# Shaping a nanobody against an HPr phosphocarrier protein

An arginine on one of the target's helices distinguishes this site, offering both a positive charge to pair with and a long side chain to lean against. The target is an HPr family phosphocarrier protein from Candidatus Avisuccinivibrio stercorigallinarum, and the binder is a nanobody. Every structure and every judgment about binding here comes from computational prediction rather than measurement.

Target sequence: MQEFTFELSDPRGIHARPAGILSKFLSRFACDITIGAAEDDQVNAKHLLELMQLPLRQGDTLLMQFSGRDEVEAAEQTERFLSEHF

Starting nanobody: QVQLQESGGGLVQAGGSLRLSCAVSGSISSLNLMDWYRQAPGKQRELVASLFDDGFTFYADSVKGRFTITRDNAKNTVYLQMNSLKPEDTAVYYCHAVRVLGLGGADSINYWGQGTQVTVSS

Predicted structure:
Amino acid sequence: MQEFTFELSDPRGIHARPAGILSKFLSRFACDITIGAAEDDQVNAKHLLELMQLPLRQGDTLLMQFSGRDEVEAAEQTERFLSEHF
Amino acid sequence: QVQLQESGGGLVQAGGSLRLSCAVSGSISSLNLMDWYRQAPGKQRELVASLFDDGFTFYADSVKGRFTITRDNAKNTVYLQMNSLKPEDTAVYYCHAVRVLGLGGADSINYWGQGTQVTVSS
Repeated sequence: MQEFTFELSDPRGIHARPAGILSKFLSRFACDITIGAAEDDQVNAKHLLELMQLPLRQGDTLLMQFSGRDEVEAAEQTERFLSEHF
Repeated sequence: QVQLQESGGGLVQAGGSLRLSCAVSGSISSLNLMDWYRQAPGKQRELVASLFDDGFTFYADSVKGRFTITRDNAKNTVYLQMNSLKPEDTAVYYCHAVRVLGLGGADSINYWGQGTQVTVSS
């Protein structure tokens, strides 16, 4: 399993357009990908509606977890993608 | 069923330009994500450019400003315009696409082309 955290800078959280872009970006990977404020509060990051329903506040740190055959590639590419667009 | 076929690769001198084509069999409008990847000898495959169905684009830092991904729905074709080519751009370039099935999470289909060789000489 691979994981990393990132700090959410947008005060609106992950709203419809960024959520749509992120879920589609992640759909290229075969591994299971989850996102949430804590390990016990993870949702499917590929699932648009679950992303949009995350209870987020500005400055929250989000944990992403990657589990599957392409988990290393997925984690590396996703962390870079987030740093440039979120 | 979607099939992807790349063309337009070849040998080009550094500083030159090349346009790759990816012909899509079936409807290109059913694809949510269209990508170009490349793999140089002895290296891991890397994402070069991505075009989302809402028009959003993403480029690797190494090609940003030099490469442009576009699509022509009437021709069912995705393009990669490559300008200011460098020897380090030498690789096999692969067309890739994703079809997302519904809104329900991890259901997607990935399609890969067979690749086209691009060689940039100094």

Numbering runs sequentially along each chain, without an antibody scheme. The arginine is R28, which forms a salt bridge with the nanobody's D35. Nearby, the nanobody's D53 pairs with target K24, while its CDR2 phenylalanines F52, F56 and F58 cover a patch formed by target I21, F25, F81 and H85. Each candidate is made from, and compared with, the best design so far, called the incumbent. Mutations always refer to the nanobody.

## L33I, F52W, V100I and G104S

With L33I, F52W, V100I and G104S together, predicted affinity increases, and the candidate becomes the incumbent. In CDR1, I33 keeps the leucine's contact with target K24 but leaves R28, while W52 covers the same residues as the phenylalanine. In CDR3, I100 rests against target K24 and S27, where valine only grazed S27. S104 hydrogen-bonds to the backbone of target K46 and lies against H47 and L48. Closer CDR3 contact may outweigh losses elsewhere, including the salt bridge from nanobody D61 to target R80, but no mutation can be credited individually.

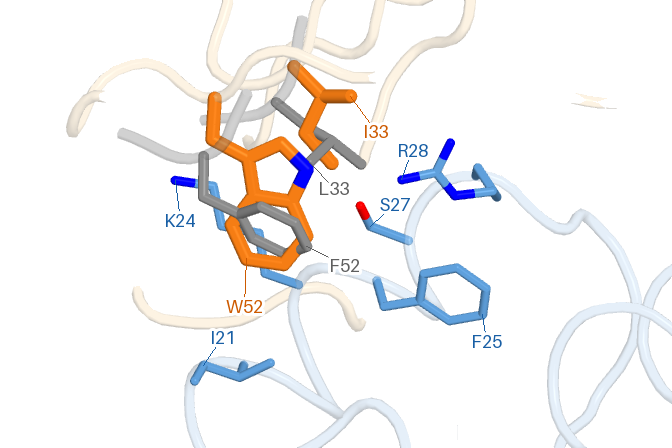
F52W and L33I beside target I21, K24, F25, S27 and R28, with old side chains gray, new ones orange and target residues blue. The close-ups each come from a single predicted structure, whose polar contacts are dashed; the text follows the consensus of the predictions, so the two can differ.

## Y59N

Y59N leaves predicted affinity essentially unchanged, so the incumbent stays. This CDR2 tyrosine has no consistent contact with the target, and asparagine merely brushes target E84, which suggests a peripheral position.

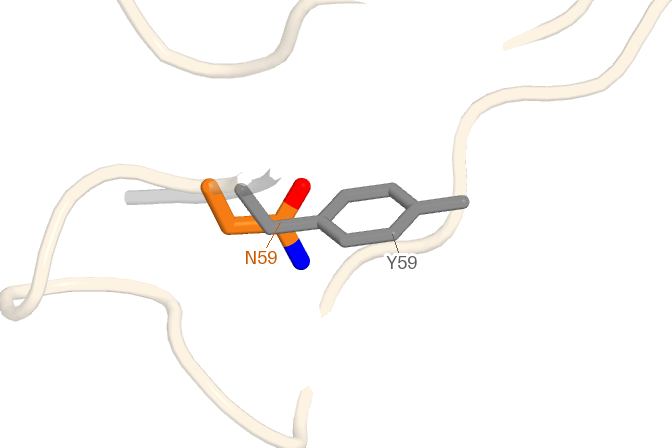
Y59N, with no target residue near enough to be drawn.

## N32W

The N32W candidate underperforms in silico and is dropped. In CDR1, tryptophan lies against target K24, which asparagine hardly reached. However, nanobody I100 loses K24 and S27, and S108 loses its hydrogen bond to the target backbone. The large ring may gain its contact by displacing CDR3.

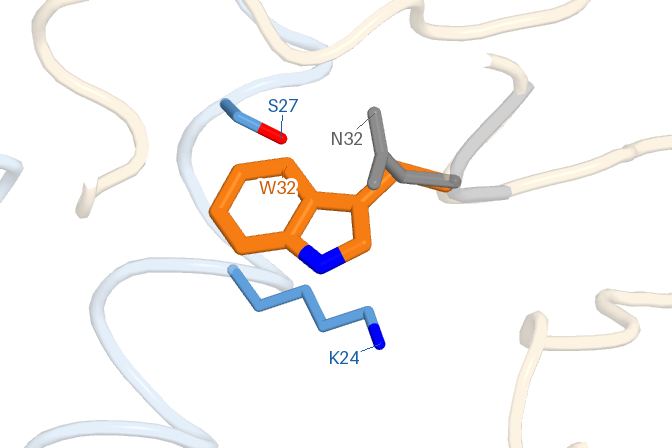
N32W next to target K24 and S27.

## I33Y, F58Y, I100W and G105K

Combining I33Y, F58Y, I100W and G105K is strongly disfavored by the calculation, and the incumbent remains. No reliable binding arrangement emerges, so only the old contacts can guide us. Nanobody I33 and I100 sit against target K24, F58 against F25, F81 and H85, and G105 against the backbone of K46. Every replacement is larger, making crowding plausible, though the culprit is unknown.

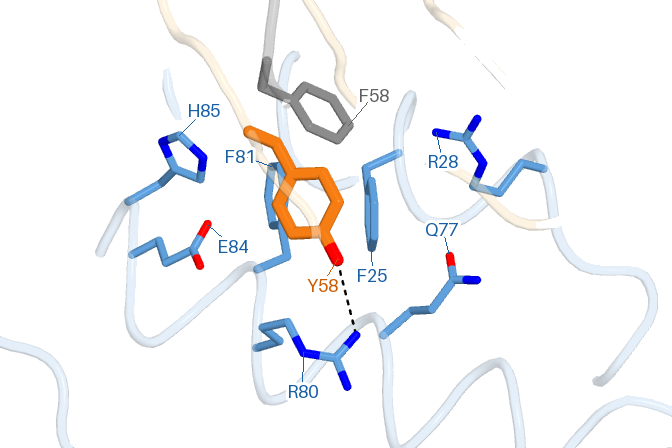
F58Y among target residues including F25, F81 and H85.

## I33V, S108D and N110H

The modelled interface deteriorates sharply with I33V, S108D and N110H, which are discarded. The candidate's placement is too uncertain to read. In the incumbent, I33 touches target K24, while CDR3 residues S108 and N110 hydrogen-bond to the backbone of target S27. Aspartate cannot donate a hydrogen bond as serine does, and histidine has a different shape from asparagine, so either could disturb this attachment.

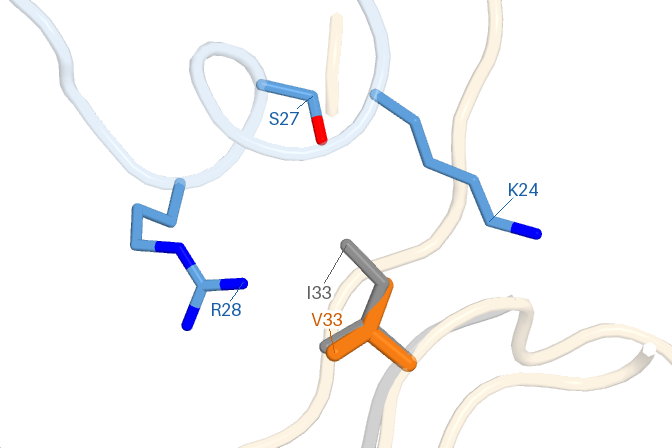
I33V, laid onto the earlier design's pose, near target K24, S27 and R28.

## W52F, A106S and S108A

Together, W52F, A106S and S108A outperform the incumbent in silico, and all are carried forward. F52 keeps the contacts with target I21, K24 and F25. S106 trades alanine's contacts with target K46 and H47 for a hydrogen bond to N44, while A108 gives up the bond to S27. In the nanobody framework, Y37 gains hydrogen bonds to target R28 and Q77, and L47 meets F25. The smaller ring at 52 may let the framework settle closer.

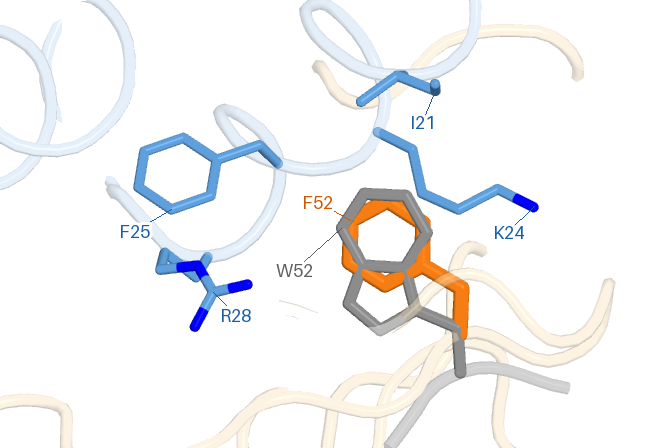
W52F facing target I21, K24, F25 and R28.

## I33L, I100P and A108S

Predicted affinity decreases steeply with I33L, I100P and A108S, so none is kept. L33 holds target R28 but loses K24, P100 no longer rests on S27, and nanobody S106 loses its bond to target N44. S108 regains its backbone hydrogen bond, apparently without compensating. Since L33 and S108 both occur in the starting design, suspicion falls on proline, which restricts loop shape, but it is not tested alone.

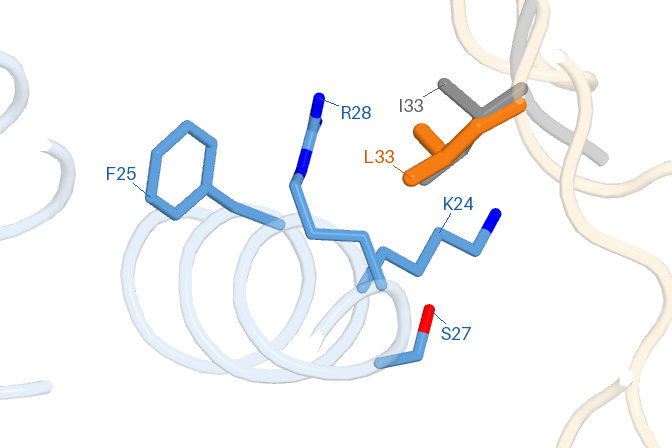
I33L near target K24, F25, S27 and R28.

## F52W

On its own, F52W is disfavored by the calculation, and phenylalanine stays. Tryptophan touches the same target residues, I21, K24 and F25. Although CDR3 gains some contact, nanobody Y37 loses its bond to R28, L47 leaves F25 and F56 leaves I21. The larger ring seems to hold its neighbors away, so the first candidate may have advanced despite this mutation.

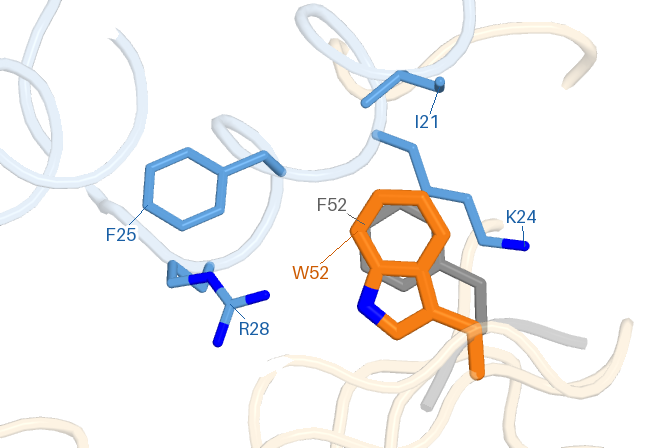
F52W against target I21, K24, F25 and R28.

## F56S

The modelled interface improves with F56S, giving a new incumbent. This CDR2 position exchanges hydrophobic contact with target I21 for a hydrogen bond to target R17. Nanobody F58 takes over at I21, I100 returns to K24, and framework Q44 bonds to target E76, although L47 leaves F25. A small polar residue probably suits the charged rim of the patch, provided another ring covers the isoleucine.

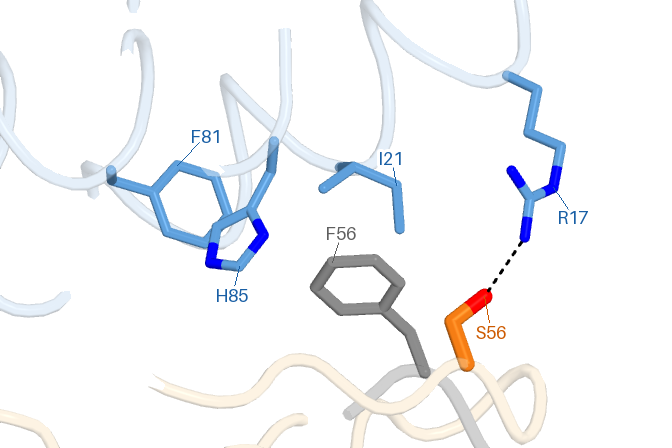
F56S with target R17, I21, F81 and H85.

## D53I, Y59W and G105S

The candidate carrying D53I, Y59W and G105S underperforms badly in silico and is set aside. It yields no trustworthy docked structure. Isoleucine cannot reproduce the salt bridge from nanobody D53 to target K24, a plausible cause. However, tryptophan also adds bulk near target E84 and H85, and serine adds a side chain where G105 meets the backbone of K46.

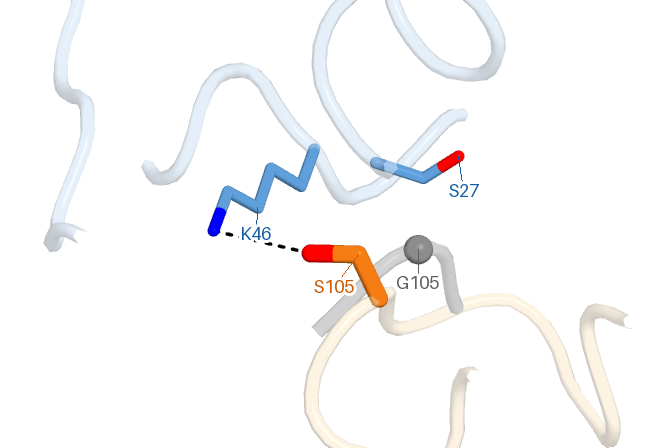
G105S beside target S27 and K46.

## S106N

S106N is neither favored nor disfavored by the calculation, so serine stays. In this incumbent, S106 only skims target N44, K46 and H47. Asparagine reaches N44 with a hydrogen bond, and nanobody D54 gains a salt bridge to target R17. These added contacts do not explain the flat result, though exposed polar groups often gain little by exchanging water for a partner.

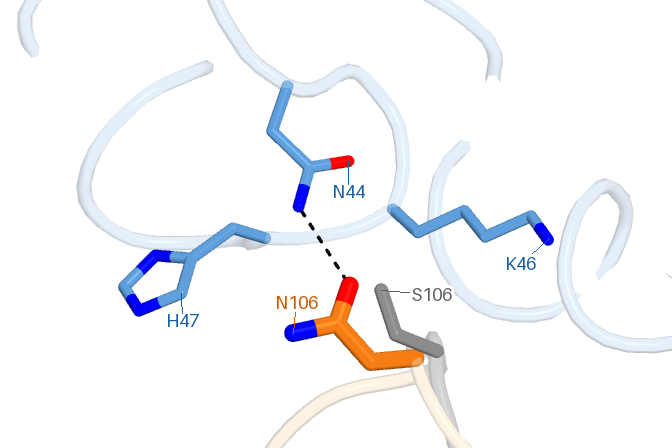
S106N near target N44, K46 and H47.

## N110A

With N110A alone, predicted affinity decreases drastically, and the incumbent is retained. The model can no longer place the nanobody with confidence. N110 lies against target R28 and hydrogen-bonds to its backbone, whereas alanine has neither the reach nor the amide. Because the mutation is isolated, it is good evidence that this asparagine anchors CDR3 in the model.

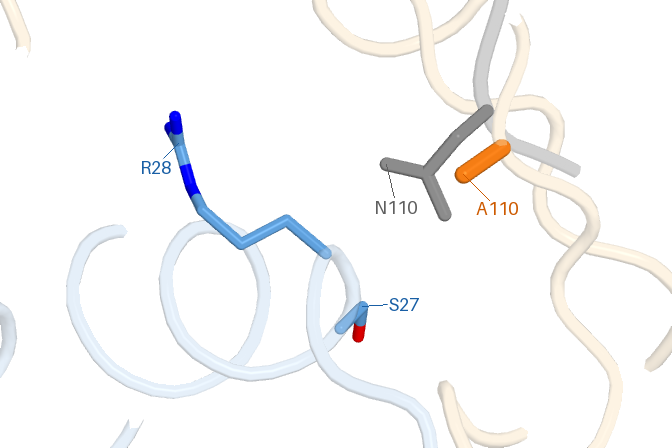
N110A alongside target S27 and R28.

## D35Y, F52Y and N110Y

Introducing D35Y, F52Y and N110Y is heavily disfavored by the calculation, and they go no further. No dependable complex is predicted. The mutations remove both D35's salt bridge and N110's hydrogen bond at target R28, while adding a hydroxyl near the hydrophobic I21 and F25. Losing N110 could suffice, so the other tyrosines cannot be judged separately.

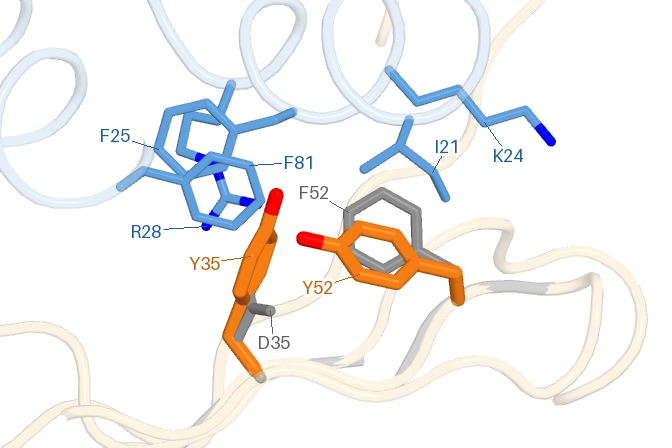
F52Y and D35Y, laid onto the earlier design's pose, near target I21, K24, F25, R28 and F81.

## D54N, I100N and G105N

The modelled interface deteriorates under D54N, I100N and G105N, leaving the incumbent in place. Position 54 loses only a faint contact with target I21. N105 hydrogen-bonds to target S23, but N100 gives up isoleucine's close fit against K24 and S27. Nanobody S56 also loses its bond to R17, and S104 pulls away from H47. The new polar contacts apparently fail to repay these losses.

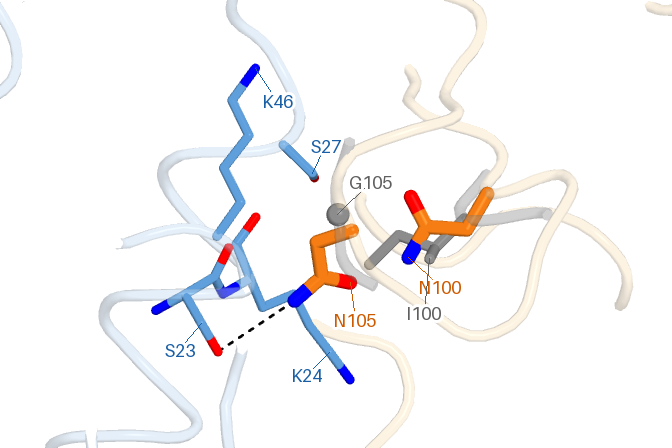
G105N and I100N with target S23, K24, S27 and K46.

## D35L, F52L and F58L

Predicted affinity decreases greatly with D35L, F52L and F58L, which are not adopted. The binding geometry becomes uncertain. Leucine at 35 cannot balance the charge of target R28, and leucines at 52 and 58 offer less surface than the rings covering target I21, F25, F81 and H85. Either loss could be responsible.

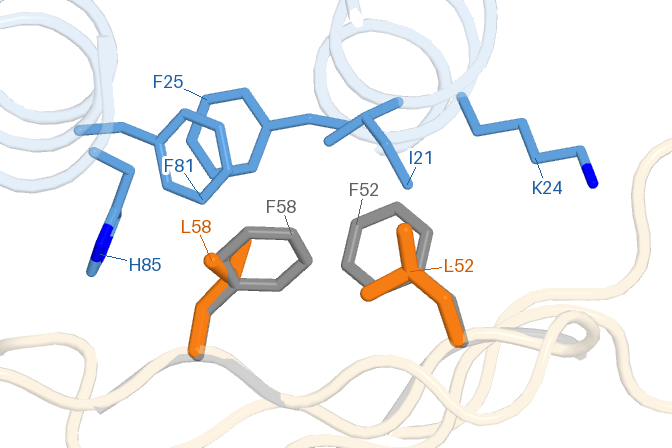
F52L and F58L, laid onto the earlier design's pose, by target I21, K24, F25, F81 and H85.

## G105A

G105A performs on a par with the incumbent in silico and is not taken up. Alanine preserves the backbone hydrogen bond with target K46 and adds contact with S27 and K46. Meanwhile, nanobody Q44 loses its bond to E76 and S104 loosens from H47. A methyl group evidently fits, without net benefit.

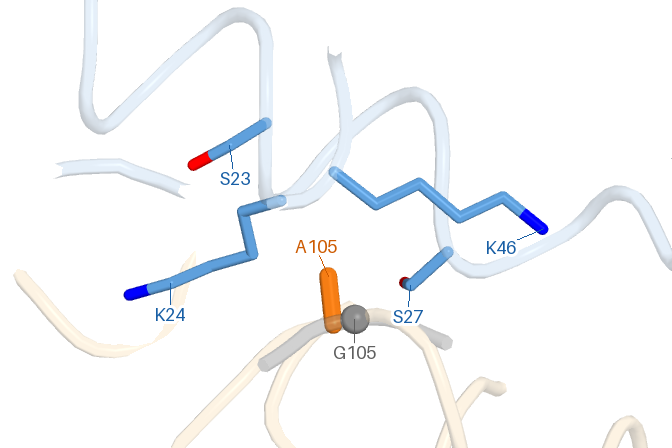
G105A among target S23, K24, S27 and K46.

## V98L

The modelled interface holds roughly steady with V98L, and valine is kept. Both side chains rest on target S27 and R28, suggesting some freedom in aliphatic size. Further along CDR3, S104 and G105 lose contacts with target H47 and K46 at little apparent cost.

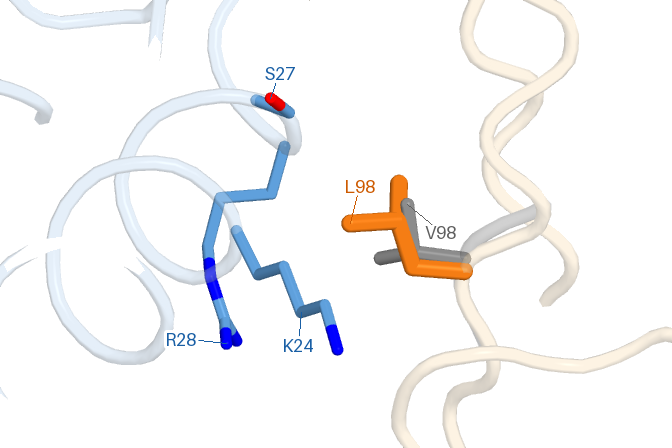
V98L near target K24, S27 and R28.

## S104L

For S104L, predicted affinity stays about level, so the incumbent stands. Leucine still lies against target H47 but cannot make serine's hydrogen bond to it, and nanobody G105 loses its bond with K46. The added hydrophobic surface may offset these losses, or the bonds may contribute little.

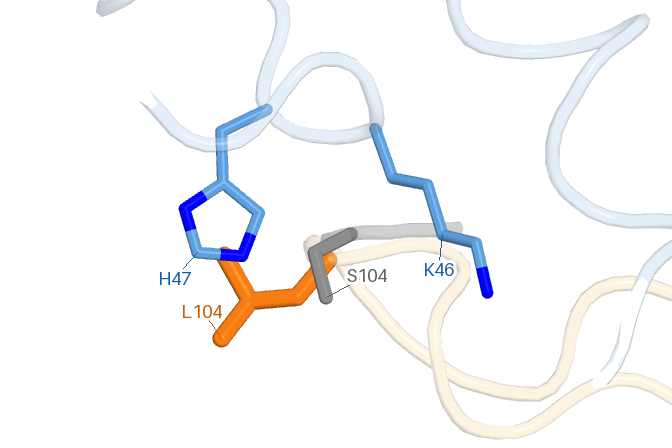
S104L beside target K46 and H47.

## F52L, D53N, H96Y and A108F

The combination of F52L, D53N, H96Y and A108F falls far below the incumbent in silico and is rejected. No convincing pose is found. The mutations remove the ring facing target F25, neutralize the partner of K24, enlarge a residue at the fringe of R28, and add bulk where alanine fits against S27. Their effects cannot be separated.

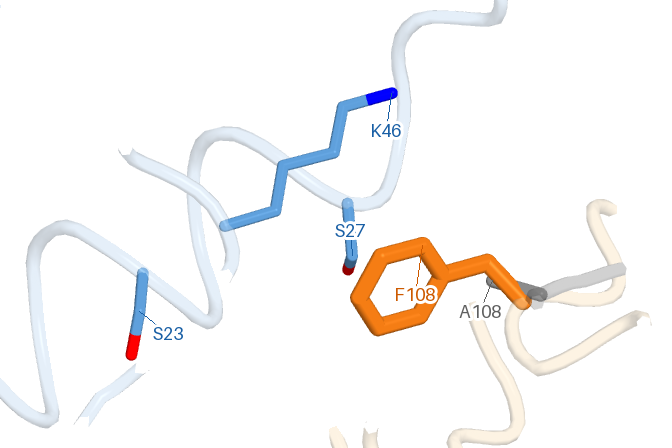
A108F, laid onto the earlier design's pose, near target S23, S27 and K46.

## What this target wants from a binder

The best design overall is the incumbent established by F56S, carrying L33I, F56S, V100I, G104S, A106S and S108A relative to the start. Its predicted affinity is far higher than the starting nanobody's, and its interface is modelled with confidence.

Final nanobody: QVQLQESGGGLVQAGGSLRLSCAVSGSISSLNIMDWYRQAPGKQRELVASLFDDGSTFYADSVKGRFTITRDNAKNTVYLQMNSLKPEDTAVYYCHAVRILGLSGSDAINYWGQGTQVTVSS

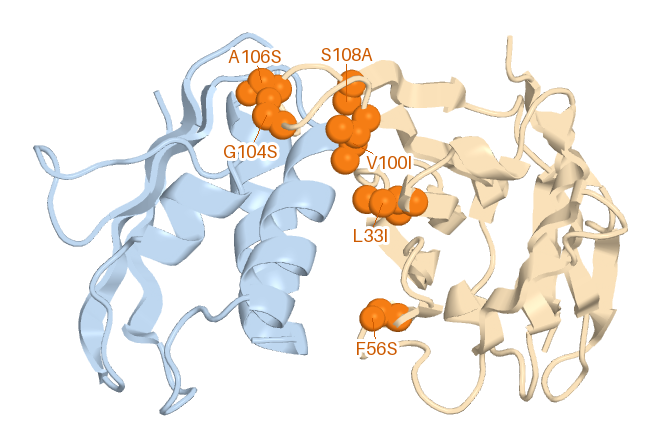
The whole final complex, with the target pale blue, the binder pale orange and side chains that differ from the start shown as orange spheres.

The predictions favor surrounding target R28 with complementary nanobody groups: an acid at 35, a tyrosine hydroxyl at 37 and an asparagine at 110 that reaches the backbone. They also favor keeping D53 opposite target K24, although only N110 among these is tested alone. Aliphatic residues at 33, 98 and 100 lie along target K24, S27 and R28. Around the interface, nanobody Q44, R45 and D61 meet target E76, E73 and E84, respectively.

Over target I21, F25, F81 and H85, the calculations favor phenylalanines at 52 and 58, with the direct evidence strongest at 52, and a small polar serine at 56 facing R17. Positions 59, 98 and 104 to 106 each tolerate an alternative without predicted gain.

The predictions argue against tryptophan at 32 or 52 and against removing the amide at 110. Less directly, they discourage losing the acids at 35 and 53, placing proline or asparagine at 100, and adding several bulky residues where the nanobody already fits closely.